# An antibody Fv against a DUF5615 domain-containing protein

The Fv covers a surface of a bacterial DUF5615 domain-containing protein where strands and loops rich in arginine and lysine lie beside a helical stretch of charged, leucine and aromatic residues. Binding was never measured, and all structures and outcomes here are computed predictions.

Target: MKFLIDVNASRSLGNWLVNKGYDIAYVSDVNPQMKDETILEWAIREQRVIVTTDNDFEQMIWQQQKSHCGILRLENLPRRERELLLEDVLQYHTQDLLEGKIVIALRNKFRVRNRFD

Starting Fv: VH: EVQLVQSGAEVKKPGASVKVSCKASGYIDDEYYMHWVRQAPGQGLEWIGGIIPSFGRTKYRQKFQGRVTMTADTSTSTVYMELSSLRSEDTAVYYCARPFYDDDDDGDPKSFYVWGQGTLVTVSS VL: DVQVTQSPSSLSASVGDRVTITCRSSQSNEDDDVSYDISWYLHKPGKAPQLLIYENSNRASGVPDRFSGSGSGTDFTLTISSLQPEDFATYYCMQDRFFRYTFGQGTKVEIK

Binder residues are marked VH or VL, and unmarked residues belong to the target. Numbering is sequential along each chain, with no antibody scheme applied. Each step makes one edit to the best design so far and is compared with it. Edits are dropped unless described as kept.

## VH loops at the strands and helical stretch

With tryptophan in place of VH Ile52, predicted recognition of the target is poorer than in the starting design. This CDR-H2 isoleucine only grazes target Phe110. The variant cannot be placed reliably, so crowding by the larger ring is just a possibility.

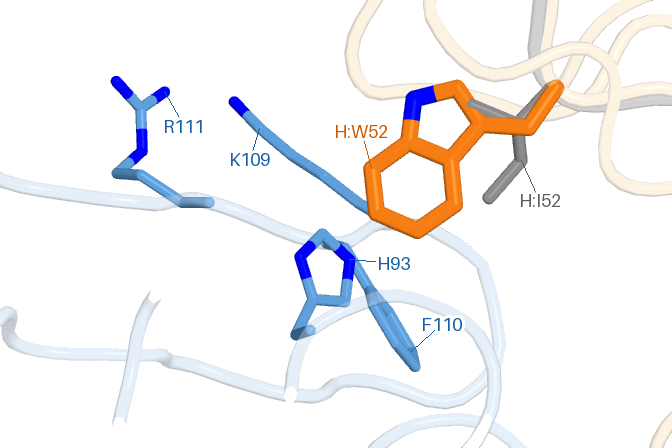
Tryptophan (orange) in place of VH Ile52 (gray), overlaid on the earlier pose, with target His93, Lys109, Phe110 and Arg111 in blue. The close-ups each come from a single predicted structure, whose polar contacts are dashed; some don't hold up in repeat predictions, and the text doesn't count them.

With histidine installed in place of VH Tyr33, the Fv is expected to be an inferior binder. The CDR-H1 tyrosine rests against target Asn108, and their backbones hydrogen-bond. Histidine could keep a backbone bond, which suggests that the larger ring matters, although the variant's pose is uncertain.

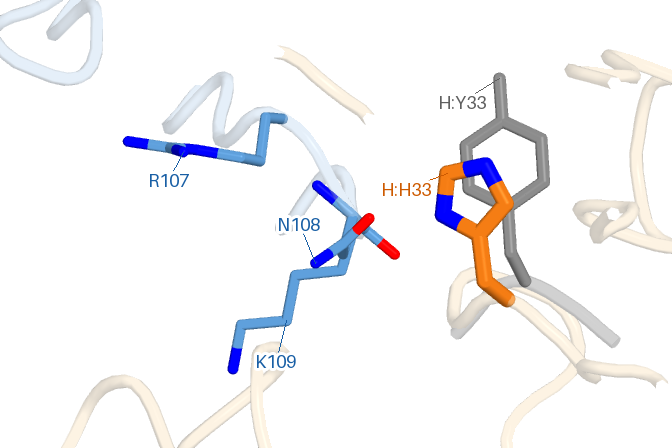
Histidine in place of VH Tyr33, with target Arg107, Asn108 and Lys109.

Leucine in place of VH Arg57 produces a predicted gain in binding and is kept. Both side chains lie against target Asp88, Tyr92 and Phe110, but leucine gives up the salt bridge to Asp88. VH Glu31 and VH Ile52 now also pack against Phe110, while VL Phe98 loses some packing. The aromatic patch plausibly suits a compact hydrophobic residue better than a charged one.

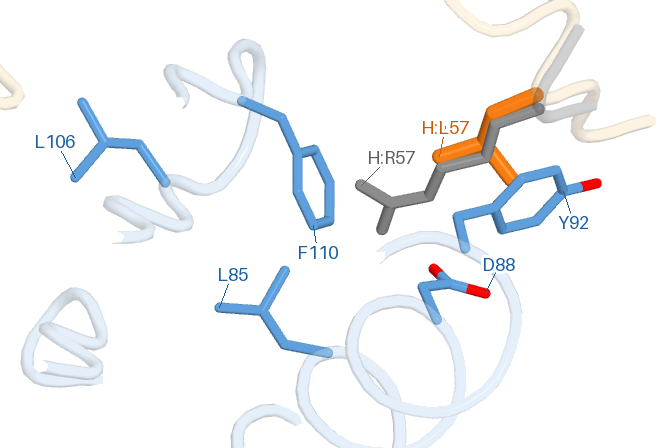
Leucine in place of VH Arg57, with target Asp88, Tyr92 and Phe110.

## CDR-L3, CDR-H3 and CDR-H2 across the site

In the variant with lysine in place of VL Arg97, modelled recognition is poorer than in the best design so far. Arginine brushes target Glu81 and Arg107, and lysine brushes only Glu81. Such faint contacts do not explain the loss.

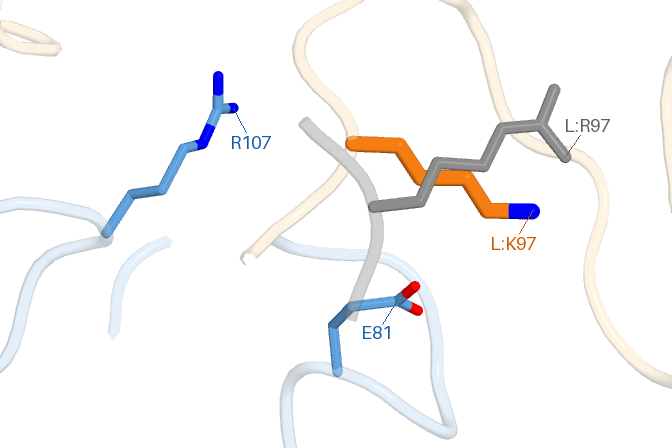
Lysine in place of VL Arg97, with target Glu81 and Arg107.

With aspartate in place of VH Tyr101, the Fv is predicted to be a roughly equivalent binder, and tyrosine stays. The tyrosine hydrogen-bonds to the backbone of target Asn108 and leans on Asn108 and Lys109, whereas aspartate holds no lasting contact. A new backbone hydrogen bond between VH Pro109 and Asn108 may help compensate.

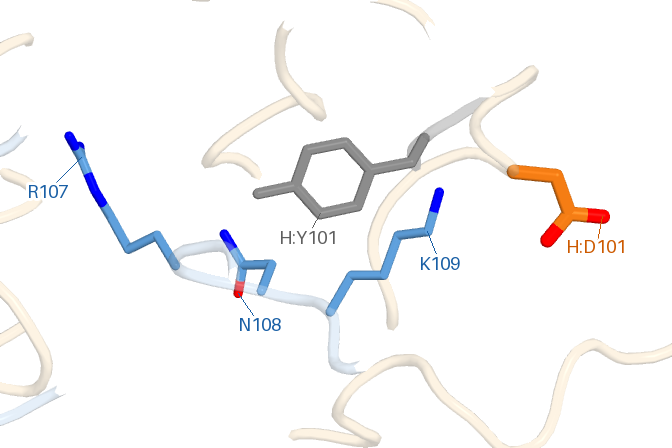
Aspartate in place of VH Tyr101, with target Arg107, Asn108 and Lys109.

Threonine in place of VH Phe55 produces a loss in computed binding. The phenyl ring packs against target His93 and Phe110, while threonine scarcely reaches Tyr92 and His93. VH Asp105 also loses its hold on Arg111. A small polar side chain probably leaves the aromatic patch poorly covered.

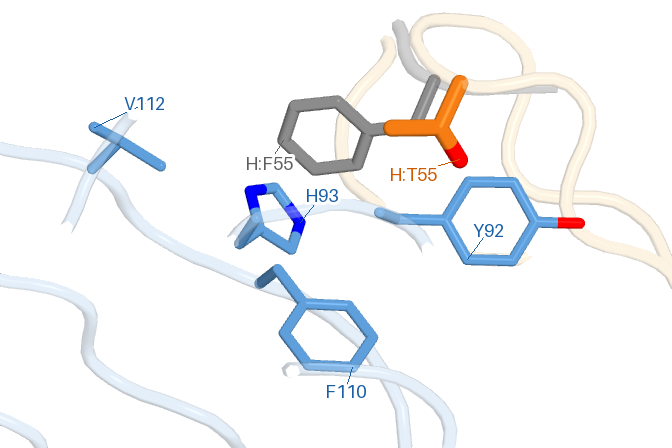
Threonine in place of VH Phe55, with target Tyr92, His93 and Phe110.

With serine in place of VH Asp103, predicted recognition is poorer. The aspartate residue makes a backbone hydrogen bond with target Arg111, and serine has no persistent contact. Aspartate may help shape CDR-H3 or add useful negative charge near the basic strands.

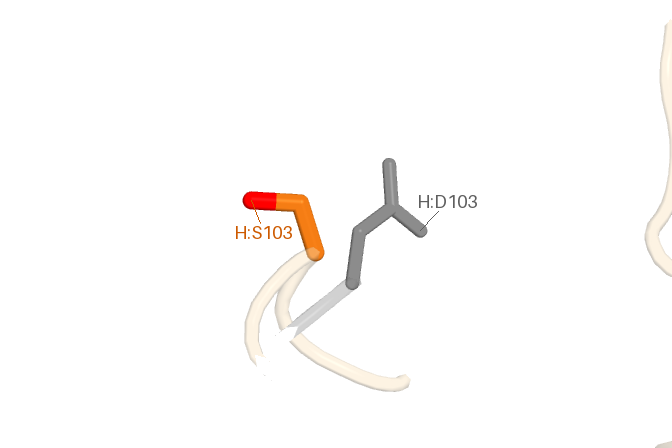
Serine in place of VH Asp103.

With asparagine in place of VL Asp96, the Fv is modelled as an inferior binder. Asparagine still lies against target Arg107, but a backbone hydrogen bond replaces the salt bridge. That charge pair seems to be worth more than relief from the like charge of nearby Glu81.

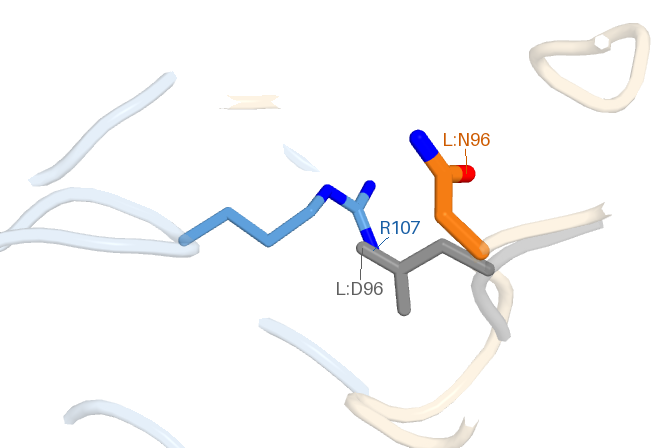
Asparagine in place of VL Asp96, with target Arg107.

## CDR-H1 and CDR-H3 near the basic strands

Glutamine in place of VH Asp105 produces a large predicted loss in binding. Aspartate forms salt bridges with target Lys109, Arg111 and Arg113, and the variant has no dependable pose. A neutral amide is presumably a poor partner for this cluster of positive charge.

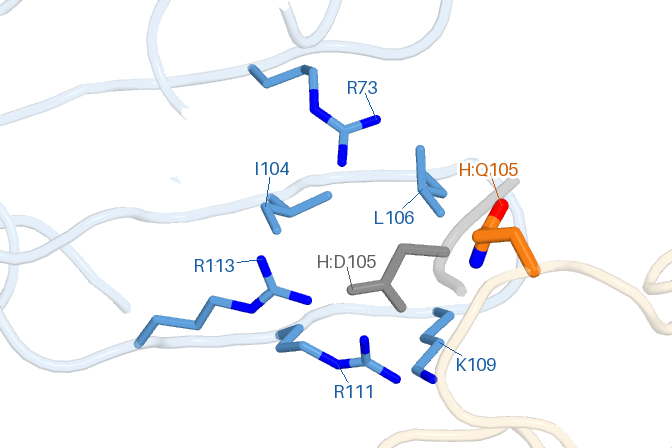
Glutamine in place of VH Asp105, with target Arg73, Lys109, Arg111 and Arg113.

In the variant with glutamate in place of VH Asp29, computed recognition is far poorer. Aspartate pairs with target Lys109 and Arg111, while the variant's placement is unresolved. Since the charge is unchanged, side-chain length or the shape of CDR-H1 is the likelier cause.

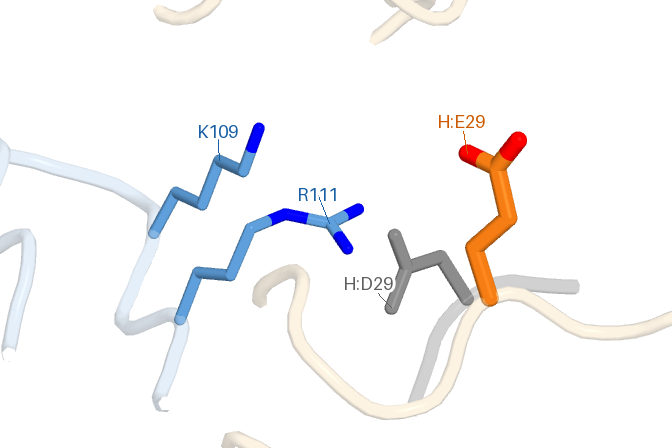
Glutamate in place of VH Asp29, with target Lys109 and Arg111.

With threonine in place of VH Ser111, the Fv is predicted to be a far superior binder, and the edit is kept. Neither residue contacts the target consistently at this step, but the Fv shifts. VH Glu31 gains a hydrogen bond to the backbone of Val112, VH Tyr32 meets Asn108 and VH Tyr33 meets Arg107, while VH Asp105 loses its bridges to Arg111 and Arg113. The branched threonine may act indirectly, through the conformation of CDR-H3.

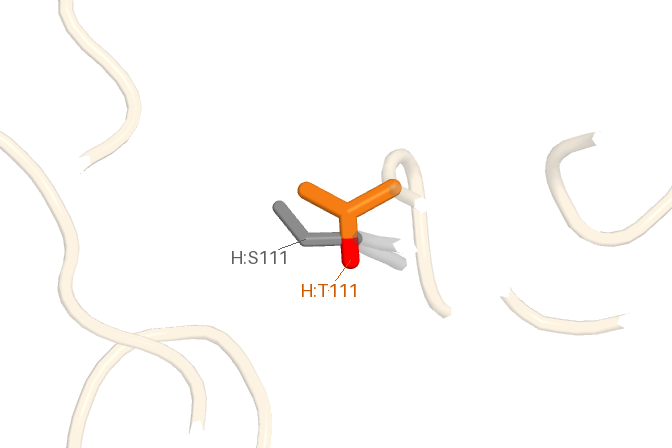
Threonine in place of VH Ser111.

Glutamine in place of VH Asp103 produces a large loss in modelled binding. Aspartate now only skims target Lys109 and Arg113, and glutamine finds no stable partner. CDR-H1 gains a salt bridge to Lys109 but loses hydrogen bonds to Lys109 and Val112, along with packing against Arg107. As serine also does worse, aspartate's charge or its effect on loop shape probably matters more than direct contact.

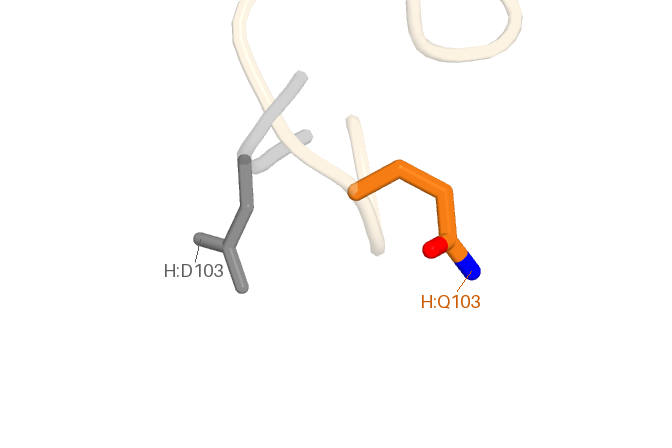
Glutamine in place of VH Asp103.

## Around target Arg107 and the neighbouring helix

With isoleucine in place of VL Phe99, predicted recognition is far poorer. The ring sits against target Leu77, Leu85 and Arg107, whereas isoleucine reaches only Leu84 and the Fv moves. Hydrophobicity alone appears insufficient, perhaps because a broad, flat ring is needed to span this surface.

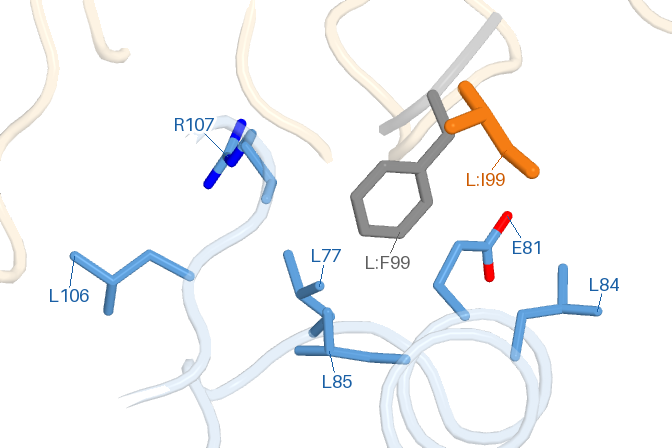
Isoleucine in place of VL Phe99, with target Leu77, Leu84, Leu85 and Arg107.

With arginine in place of VH Lys110, the Fv is expected to be a superior binder, and the edit is kept. Lysine packs against target Arg107 and Asn108, while arginine has only glancing contact with Asn108. Elsewhere, VH Asp105 gains a backbone hydrogen bond with Arg73 and packing against Ile104 and Lys109, though VL Asp37 loses a salt bridge to Arg107. The benefit seems indirect, possibly a resettling of CDR-H3.

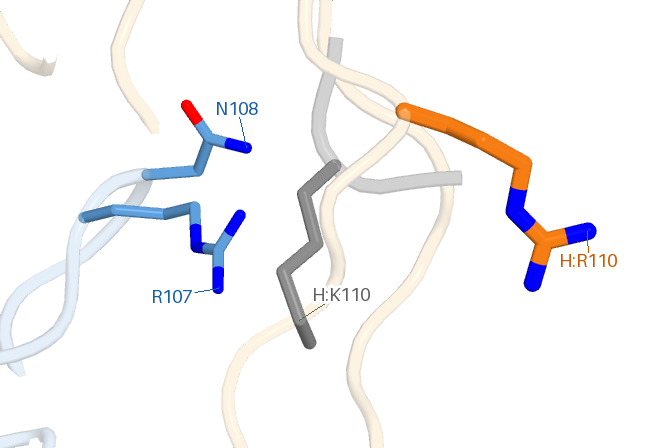
Arginine in place of VH Lys110, with target Arg107 and Asn108.

Lysine in place of VL Tyr36 produces a large predicted loss in binding. Tyrosine lies against target Glu81 and hydrogen-bonds to it. Lysine forms no salt bridge there and merely grazes Arg107, and CDR-H3 loses contacts too. The ring probably positions its hydroxyl in a way that a flexible amine cannot match.

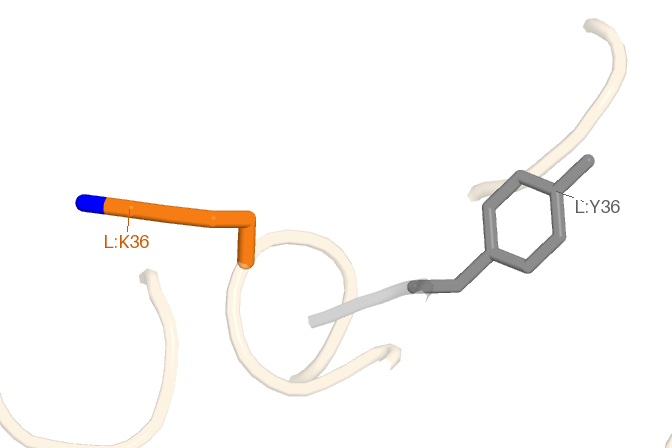
Lysine in place of VL Tyr36, with the earlier binder overlaid on the new pose.

In the variant with glutamine in place of VL Asp31, modelled recognition is far poorer. Aspartate forms a salt bridge with target Arg80, and glutamine makes no sustained contact. The missing charge pair is the simplest explanation.

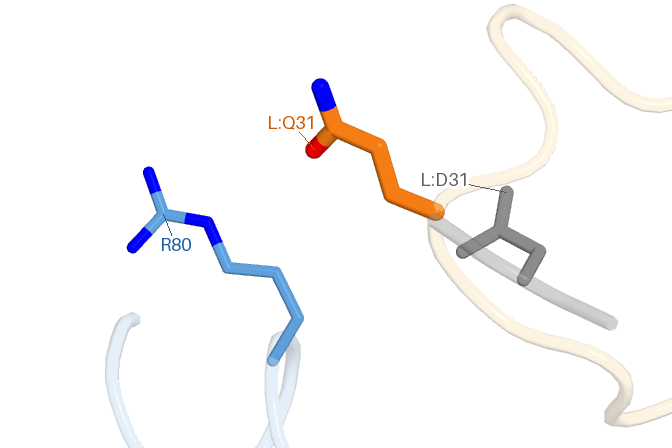
Glutamine in place of VL Asp31, with target Arg80.

With tryptophan in place of VL Arg100, the Fv is predicted to be a far inferior binder. Arginine sits close to the like charge of target Arg80. Tryptophan removes that apparent repulsion but holds no contact of its own, and VL Phe98 comes away from Leu77 and Pro78. The bulky ring may disturb CDR-L3.

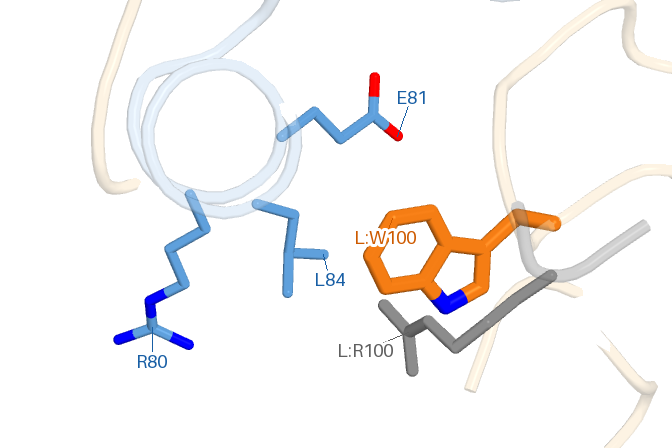
Tryptophan in place of VL Arg100, with target Arg80, Glu81 and Leu84.

## The whole interface

The best design overall carries leucine in place of VH Arg57, arginine in place of VH Lys110 and threonine in place of VH Ser111. It ranks far above the start in predicted binding, and its interface is modelled with confidence.

Final Fv: VH: EVQLVQSGAEVKKPGASVKVSCKASGYIDDEYYMHWVRQAPGQGLEWIGGIIPSFGLTKYRQKFQGRVTMTADTSTSTVYMELSSLRSEDTAVYYCARPFYDDDDDGDPRTFYVWGQGTLVTVSS VL: DVQVTQSPSSLSASVGDRVTITCRSSQSNEDDDVSYDISWYLHKPGKAPQLLIYENSNRASGVPDRFSGSGSGTDFTLTISSLQPEDFATYYCMQDRFFRYTFGQGTKVEIK

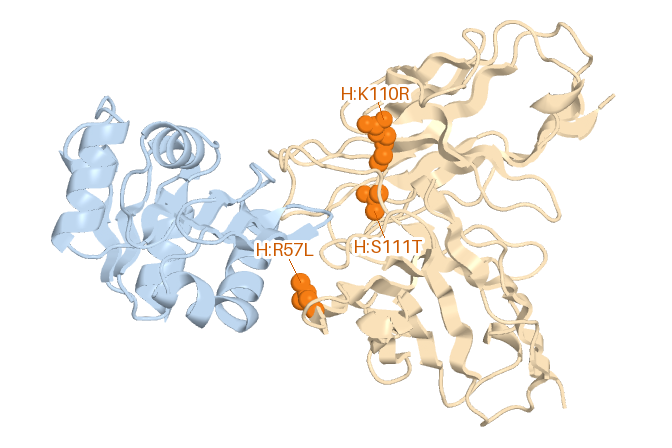
The final complex, with the target pale blue, the binder pale orange and side chains that differ from the start as orange spheres.

At the target's basic residues, the predictions favor aspartates: VH Asp29 and VH Asp105 at the strand bearing Lys109 and Arg111, VL Asp96 at Arg107, and VL Asp31 at Arg80. The patch around Tyr92, His93 and Phe110 prefers hydrophobic cover from VH Phe55 and VH Leu57, with isoleucine rather than tryptophan at VH position 52. Aromatic rings are also favored at VH Tyr33 against Asn108, VL Tyr36 against Glu81, and VL Phe99 against Leu84, Leu85 and Arg107.

Residues with little direct contact count as well, probably through loop shape or charge. The predictions favor VH Asp103, VH Arg110, VL Arg97 and VL Arg100, together with VH Thr111, which hydrogen-bonds to Asn108 in the final model. They argue against neutralizing the aspartates at the basic sites, lengthening VH Asp29, trading the favored rings for smaller or flexible side chains, and assuming that removing a like-charge contact will help.